# A helical minibinder for a plant aminopyrimidine aminohydrolase

The target was aminopyrimidine aminohydrolase from land plants: MEKGVLKRWIKENDGLHSQATRHPFILSIRDGTVDFSSYKRWLEQDYLFVRNFVPFVASVLVKASRESENDSDMEIILGGMAALNDEILWFKKEASKWNVQLSHVVPQHATEAYCRLLEILINPETDYTTAVTAFWAIEAVYQQSFSLCLESDSKTPAELMQACRRWGNDDFGTYCESLRRIADRHLAHAPEDVRKKAEEAFKLILQLEVDFWNMSFG

The starting binder had 94 residues: SLEKLLKDLEEAQKEFLENISDEDKEIAKELFETQRKEIEDLSEEDAEEKIKKYEKKIEELFNELEQKYGEEINKIYTEERLLIFQILIAKSKQ

Co-folded model of the target and the binder:
Amino acid sequence: MEKGVLKRWIKENDGLHSQATRHPFILSIRDGTVDFSSYKRWLEQDYLFVRNFVPFVASVLVKASRESENDSDMEIILGGMAALNDEILWFKKEASKWNVQLSHVVPQHATEAYCRLLEILINPETDYTTAVTAFWAIEAVYQQSFSLCLESDSKTPAELMQACRRWGNDDFGTYCESLRRIADRHLAHAPEDVRKKAEEAFKLILQLEVDFWNMSFG
Amino acid sequence: SLEKLLKDLEEAQKEFLENISDEDKEIAKELFETQRKEIEDLSEEDAEEKIKKYEKKIEELFNELEQKYGEEINKIYTEERLLIFQILIAKSKQ
């Protein structure tokens, strides 16, 4: 059975991966102990992130059209892109619910660094394999993190359950697995320099996710 | 440009060195100089193995120093990592 390149990279980086997918901020939500001010900080900063994430996903679609021979890649990526419009609207509704003013939010350092990585990945010089690997990593960290908040023994506050279901649900898990299969297929036969860039992007995303959770948790 | 990115990396590493003890500086300086040399030679044979080896050493150093000097070192390390990634992207056009 093929284990895949990404499963190996997760194992090689298990400490960092655990910090990204089982972070104290996420665990505090799961345990019902989170300070709602931390959730509000996350909400503000993630809204800024998502606005930069939309052009990034569009760039992955463009790269797929040029560099992938498999039409199913584009279909899968289009599905994710279509969901992003609903996600932006969700952030606006959630911000209103929490009396958070999105129009004046200023990115903190962690958000700026993450968005800078997205801009590097959008660049036409960045190959599809690197970009789709990054896309998978970003989505997978969120799905794996918020899925902890849906476990049967979790004590996730009712006020936060909708956010946790948004990213932690099994259907999104199936989507993340689809992205993983795309990335692994391309990584298996990628030139050395492409595989190196994709691996660096993966590790950077894990670190930036940890930094993003740290910023939120405060 | 690649030249600007390499200069930015060197400046980020100089800033890092200013935030640590003199003893730690000597170790870090040698690793940084080796890393910059390896980055310049990325298209060389066995470059992937060399880069992975030095990346692991640099990562271990930063983790140790973050515990010693605090989270501000992590911000500097993040900036270095982004610059190295930009350099990797820029060199692939060569």
């Amino acid at each position: 059975m093929e284990k895949g390149v990404l499963k190996r990279w997760i194992k090689e980086n298990d400490g960092l991966h655990s910090q990204a997918t089982r972070h104290p901020f996420i665990l505090s939500i799961r345990d019902g102990t989170v300070d709602f001010s931390s959730y509000k900080r996350w909400l503000e900063q993630d809204y800024l992130f998502v606005r930069n994430f939309v052009p990034f996903v569009a760039s992955v679609l463009v790269k797929a059209s040029r560099e992938s021979e498999n039409d199913s890649d584009m279909e899968i990526i289009l599905g994710g892109m279509a969901a992003l419009n609903d996600e932006i609207l969700w952030f606006k509704k959630e911000a209103s619910k929490w009396n958070v003013q999105l129009s004046h939010v200023v990115p903190q350092h962690a958000t700026e660094a993450y968005c800078r990585l997205l801009e590097i990945l959008i660049n036409p010089e960045t190959d599809y394999t690197t970009a789709v690997t990054a896309f998978w990593a970003i989505e997978a960290v969120y799905q794996q993190s918020f899925s902890l908040c849906l476990e049967s023994d979790s004590k996730t506050p009712a006020e936060l359950m909708q956010a946790c279901r948004r990213w932690g649900n099994d259907d999104f898990g199936t989507y993340c697995e689809s992205l993983r299969r795309i990335a692994d297929r391309h990584l298996a036969h990628a030139p050395e320099d492409v595989r190196k860039k994709a691996e660096e992007a993966f590790k950077l995303i894990l670190q930036l996710e940890v930094d993003f959770w740290n910023m939120s948790f405060g | 440009s690649l030249e600007k990115l390499l200069k930015d990396l060197e400046e980020a590493q100089k800033e890092f060195l200013e935030n640590i003890s003199d003893e730690d500086k000597e170790i870090a300086k040698e690793l940084f100089e080796t890393q910059r040399k390896e980055i310049e030679d990325l298209s060389e044979e066995d470059a992937e193995e060399k880069i992975k080896k030095y990346e692991k050493k640099i990562e271990e150093l930063f983790n140790e120093l973050e515990q010693k000097y605090g989270e501000e070192i992590n911000k500097i390390y993040t900036e270095e990592r982004l610059l190295i990634f930009q350099i990797l992207i820029a060199k692939s056009k060569q």

All structures and effects on binding here are computed estimates, and none was measured.

The binder lay against the target mainly through helix 4. Its L82 and F85 covered a nonpolar patch including target L117, I120 and L204. Alongside, binder E79 and R81 formed salt bridges with target R116 and E200, while helix 3 touched the edge of the site.

## 1. Positions 79 and 89

Changing E to D at position 79 and I to K at position 89 was predicted to weaken binding greatly. E79 had paired with target R116, and I89 had rested on target E125 and T126. The mutant had no reliable pose, so shorter reach at 79 and lost packing at 89 were only possible causes.

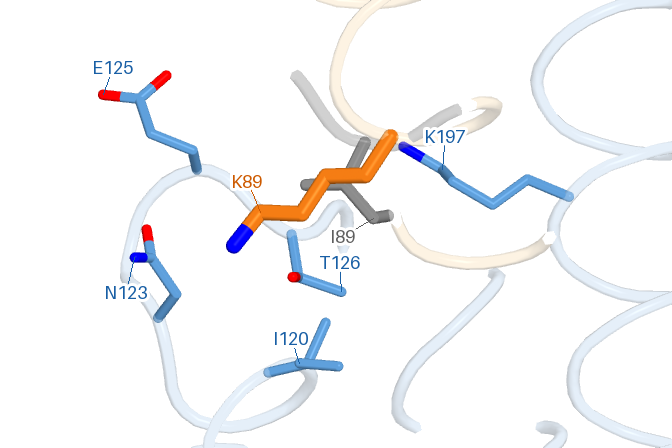
I to K at position 89 near target E125 and T126, with the old side chain gray, the new orange and target residues blue. Here and below, any dashes link polar atoms that lie close in one sampled model; the text goes by what most predictions agree on, which may be fewer bonds.

## 2. Positions 75 and 81

With K to S at position 75 and R to I at position 81, modelled binding fell far below the starting design's. K75 had leaned on target H109, while R81 had paired with target E200 and covered L204. No dependable placement emerged, perhaps because serine is short and isoleucine cannot form a salt bridge.

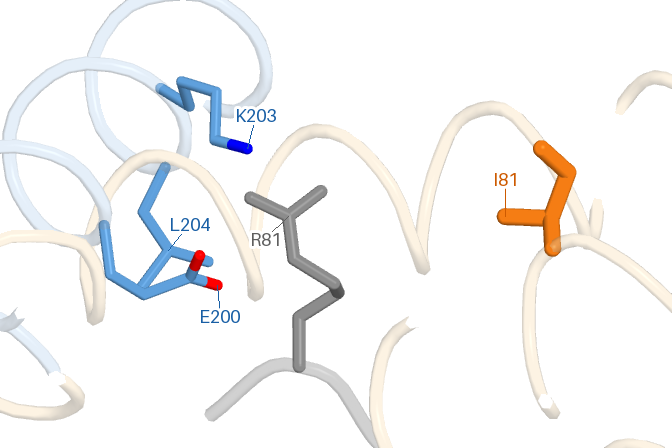
R to I at position 81 near target E200 and L204, with the mutant overlaid on the earlier pose.

## 3. Positions 81 and 83

The mutant with R to H at position 81 and L to K at position 83 was expected to bind much less tightly than the start. Its pose was uncertain. L83 had only grazed target R116, but lysine could bring repulsion there. Histidine, shorter than arginine and mostly neutral, probably served target E200 poorly.

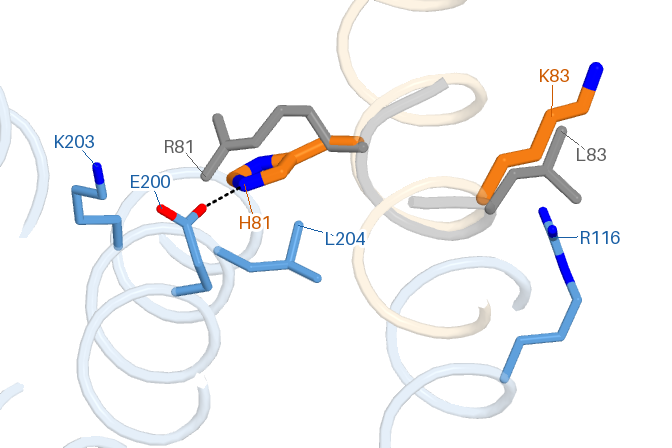
R to H at position 81 and L to K at position 83, near target R116, E200 and L204.

## 4. Positions 38 and 53

Changing E to F at position 38 and K to E at position 53 improved predicted binding, and both mutations were carried forward. Neither position, in helices 2 and 3, touched the target steadily before or after. Binder E48 gained a salt bridge to target K196, but the contacts offered no direct explanation.

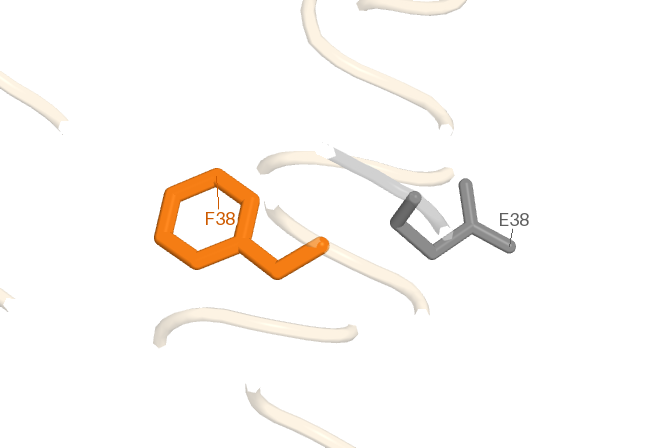
E to F at position 38, with the old binder overlaid on the new pose and no target residue nearby.

## 5. Positions 86 and 89

After Q to I at position 86 and I to Y at position 89, computed binding dropped far below the best design so far. Q86 had packed against target I120, and I89 against E125 and T126. Branching at 86 or a bulky ring at 89 may have fitted badly, though the mutant could not be placed reliably.

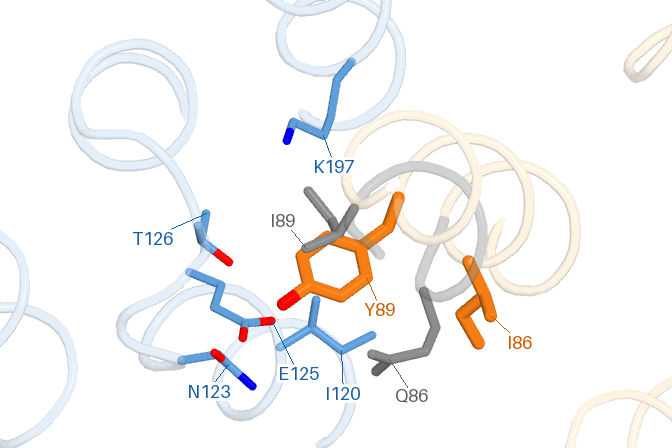
Q to I at position 86 and I to Y at position 89, near target I120, E125 and T126.

## 6. Positions 12, 21, 74 and 88

A mutant combining A to S at position 12, S to K at position 21, N to Q at position 74 and L to E at position 88 was expected to bind more tightly. It became the best design so far.

Positions 12 and 21 made no lasting target contact, and 88 still just brushed target K197. Position 74 exchanged a hydrogen bond to target D211 for packing against Q207. Binder L82 left target R116 and gained L204, I89 gained target I120, and the salt bridges of binder E48 and E79 disappeared. Better nonpolar packing may have outweighed those losses, but no single mutation could be credited.

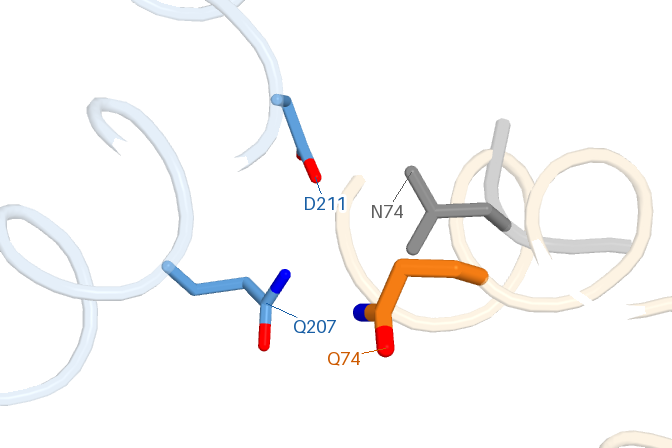
N to Q at position 74, beside target Q207 and D211.

## 7. Positions 4 and 78

Changing K to W at position 4 and T to L at position 78 had little predicted effect, and neither was kept. Position 4 lost its faint contact with target R116, while leucine covered target L208 as threonine had. Binder D8 gained a salt bridge to R116, and Q74 left target Q207, perhaps an even trade.

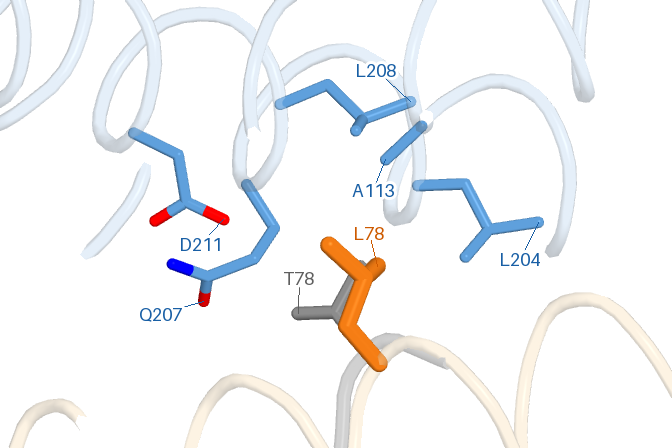
T to L at position 78, near target L204, Q207 and L208.

## 8. Positions 85 and 88

With F to S at position 85 and E to M at position 88, modelled binding declined sharply. F85 had nestled among target L117, I120, L121, K197, E200, A201 and L204, whereas serine only skimmed E200 and L204. Methionine added packing on target K196, K197 and E200, which apparently could not compensate for the emptied pocket.

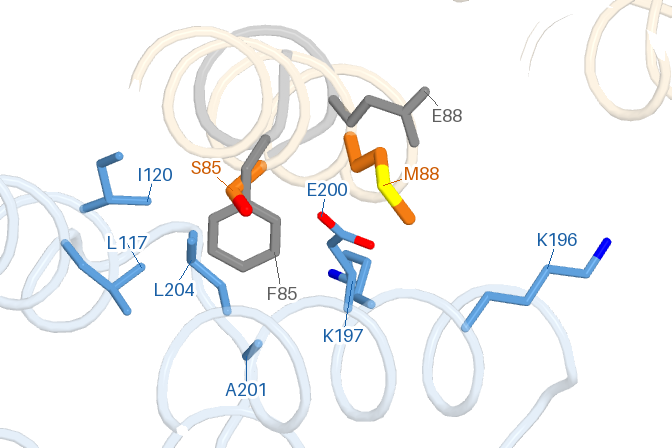
F to S at position 85 and E to M at position 88, near target L117, K197 and L204.

## 9. Positions 82 and 89

The mutant with L to Y at position 82 and I to V at position 89 was expected to bind less tightly. L82 had packed on target A113, L117 and L204. Tyrosine retained the leucine contacts and hydrogen-bonded to the backbone of A113 and L117. Valine left target I120, E125 and T126 for K197. The whole binder shifted, separating its K75 from target H109, possibly to accommodate the larger ring.

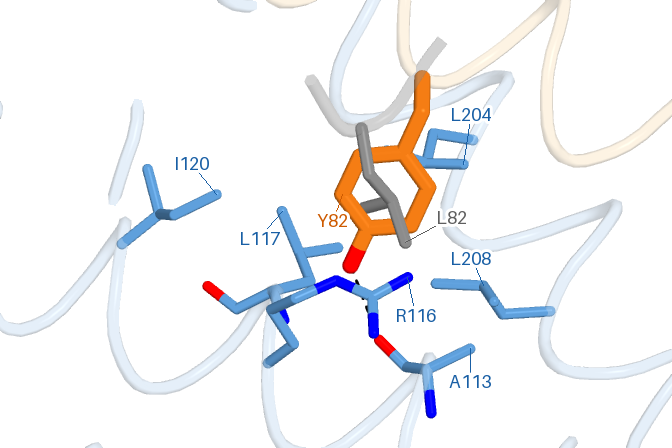
L to Y at position 82, among target A113, L117 and L204.

## 10. Positions 75 and 88

Changing K to I at position 75 and E to P at position 88 greatly weakened predicted binding and left no trustworthy pose. Isoleucine may have suited target H109 less well than lysine. E88 had contributed little contact, but proline lacks a backbone NH and could have distorted helix 4.

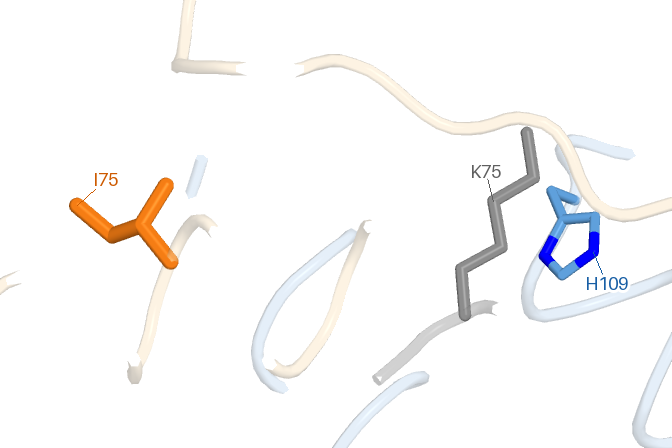
K to I at position 75 beside target H109, with the mutant overlaid on the earlier pose.

## 11. Positions 71 and 82

After E to D at position 71 and L to K at position 82, computed binding sank far below the best design so far. The pose was unresolved. Aspartate may have been too short to keep E71's hydrogen bond to target N214, and lysine would have put a charge into the nonpolar patch, close to target R116.

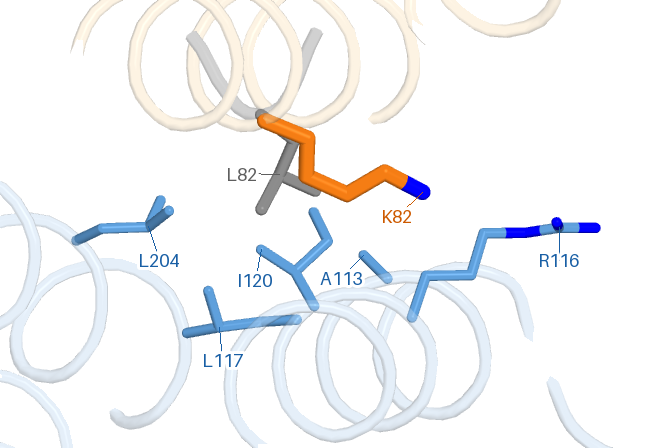
L to K at position 82, near target A113, R116, L117 and L204.

## 12. Positions 4 and 82

The mutant with K to S at position 4 and L to I at position 82 was expected to bind more tightly, and both mutations were kept. Serine hydrogen-bonded to target R116, where lysine had offered a like charge, and binder D8 paired with that arginine too. Isoleucine retained target A113 and L204 while exchanging L117 for L208. Either mutation could have helped. The D8 bridge alone seemed insufficient, having also appeared in mutant 7.

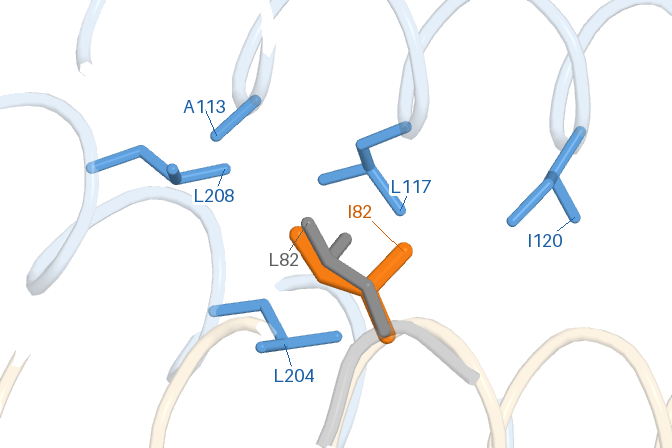
L to I at position 82, among target A113, L117, L204 and L208.

## 13. Positions 85 and 88

Changing F to L at position 85 and E to A at position 88 weakened predicted binding. Alanine packed on target K197, which glutamate had only brushed. Leucine held target K197, A201 and L204 but lost L117, I120, L121 and E200, suggesting that it was too small to span the pocket.

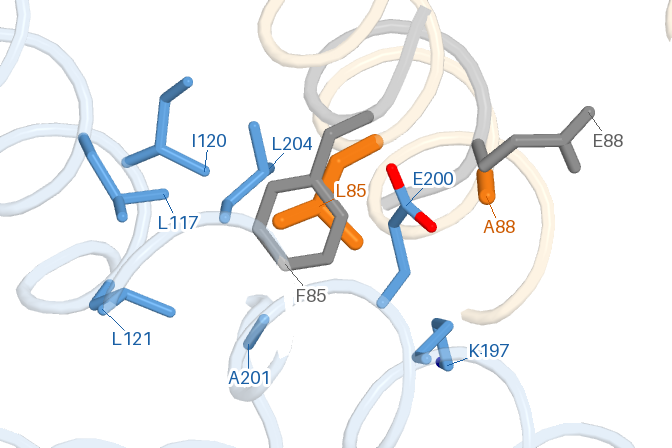
F to L at position 85 and E to A at position 88, near target L117, I120 and K197.

## 14. Positions 51 and 64

With I to L at position 51 and E to K at position 64, modelled binding stayed about level, and neither mutation was retained. Both helix 3 positions lacked persistent target contacts before and after, which probably explained their tolerance.

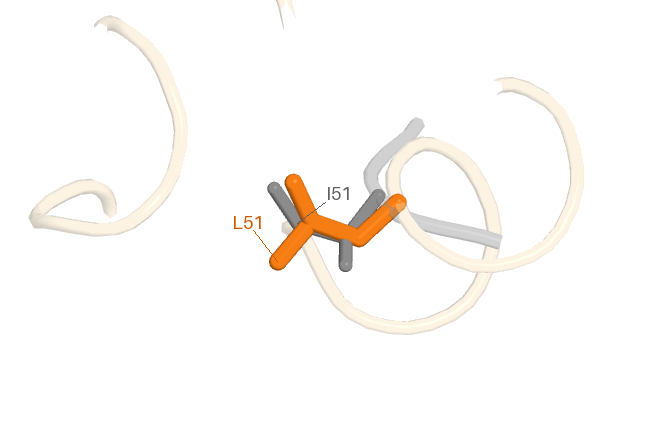
I to L at position 51, with no target residue close enough to draw.

## 15. Positions 51 and 85

The mutant with I to L at position 51 and F to L at position 85 was expected to bind less tightly. Position 51 again stayed off the target, and L85 packed only on target K197 and A201. As in mutant 13, binder I82 lost target L208, and I89 lost I120. Since L51 had appeared harmless in mutant 14, losing the aromatic ring was the likely cause.

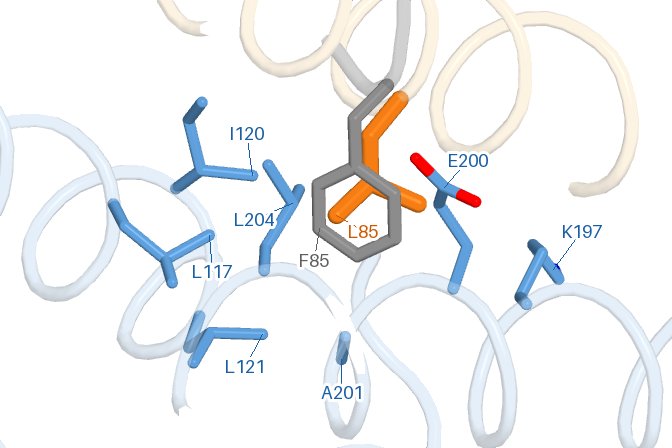
F to L at position 85, among target L117, I120, K197 and A201.

## 16. Positions 75 and 92

Changing K to N at position 75 and S to Q at position 92 lowered predicted binding. Asparagine still touched target H109, but glutamine merely packed against target K197, to which serine had hydrogen-bonded. That lost bond was a plausible cause, although the mutations were not tested separately.

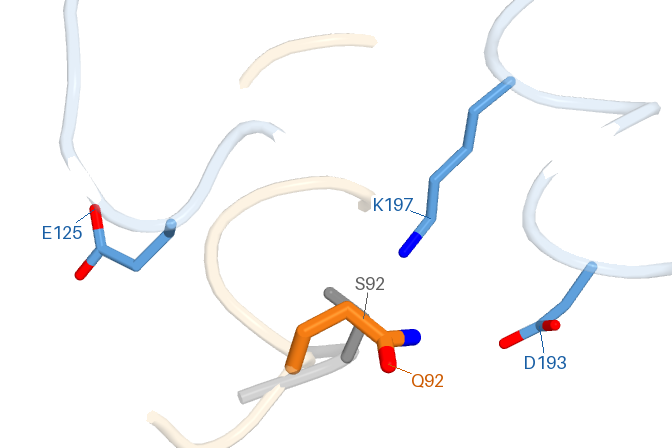
S to Q at position 92, near target E125, D193 and K197.

## What this target wants

The best design overall was mutant 12, which also carried the mutations of mutants 4 and 6. It had a confidently modelled interface and far better predicted binding than the start: SLESLLKDLEESQKEFLENIKDEDKEIAKELFETQRKFIEDLSEEDAEEKIKEYEKKIEELFNELEQKYGEEIQKIYTEERILIFQIEIAKSKQ

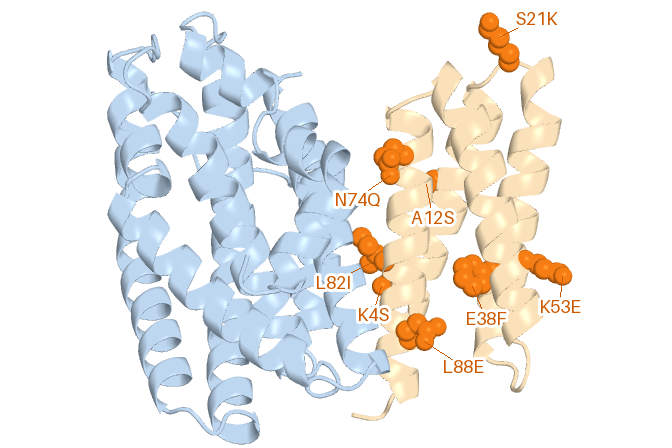
The final complex, with the target pale blue, the binder pale orange and side chains differing from the start as orange spheres.

The predictions favored an intact helix 4 with a nonpolar center. The clearest preference was for phenylalanine at binder position 85, spanning the pocket between target L117, I120 and L204. Medium-sized aliphatic residues flanked it: isoleucine or leucine at 82, and isoleucine at 89, against target I120, E125 and T126.

Around this center, the favored design matched the target's polar groups. Binder R81 paired with target E200, S4 and D8 with R116, S92 with K197, and E71 with N214. Binder K75 and E79 met target H109, while Q74 and Q86 packed on target Q207 and I120.

The predictions argued against smaller residues at 85, charge or aromatic bulk at 82, proline within helix 4, and replacing K75, R81 or I89. Because mutations came in groups, most of these preferences remained inferences.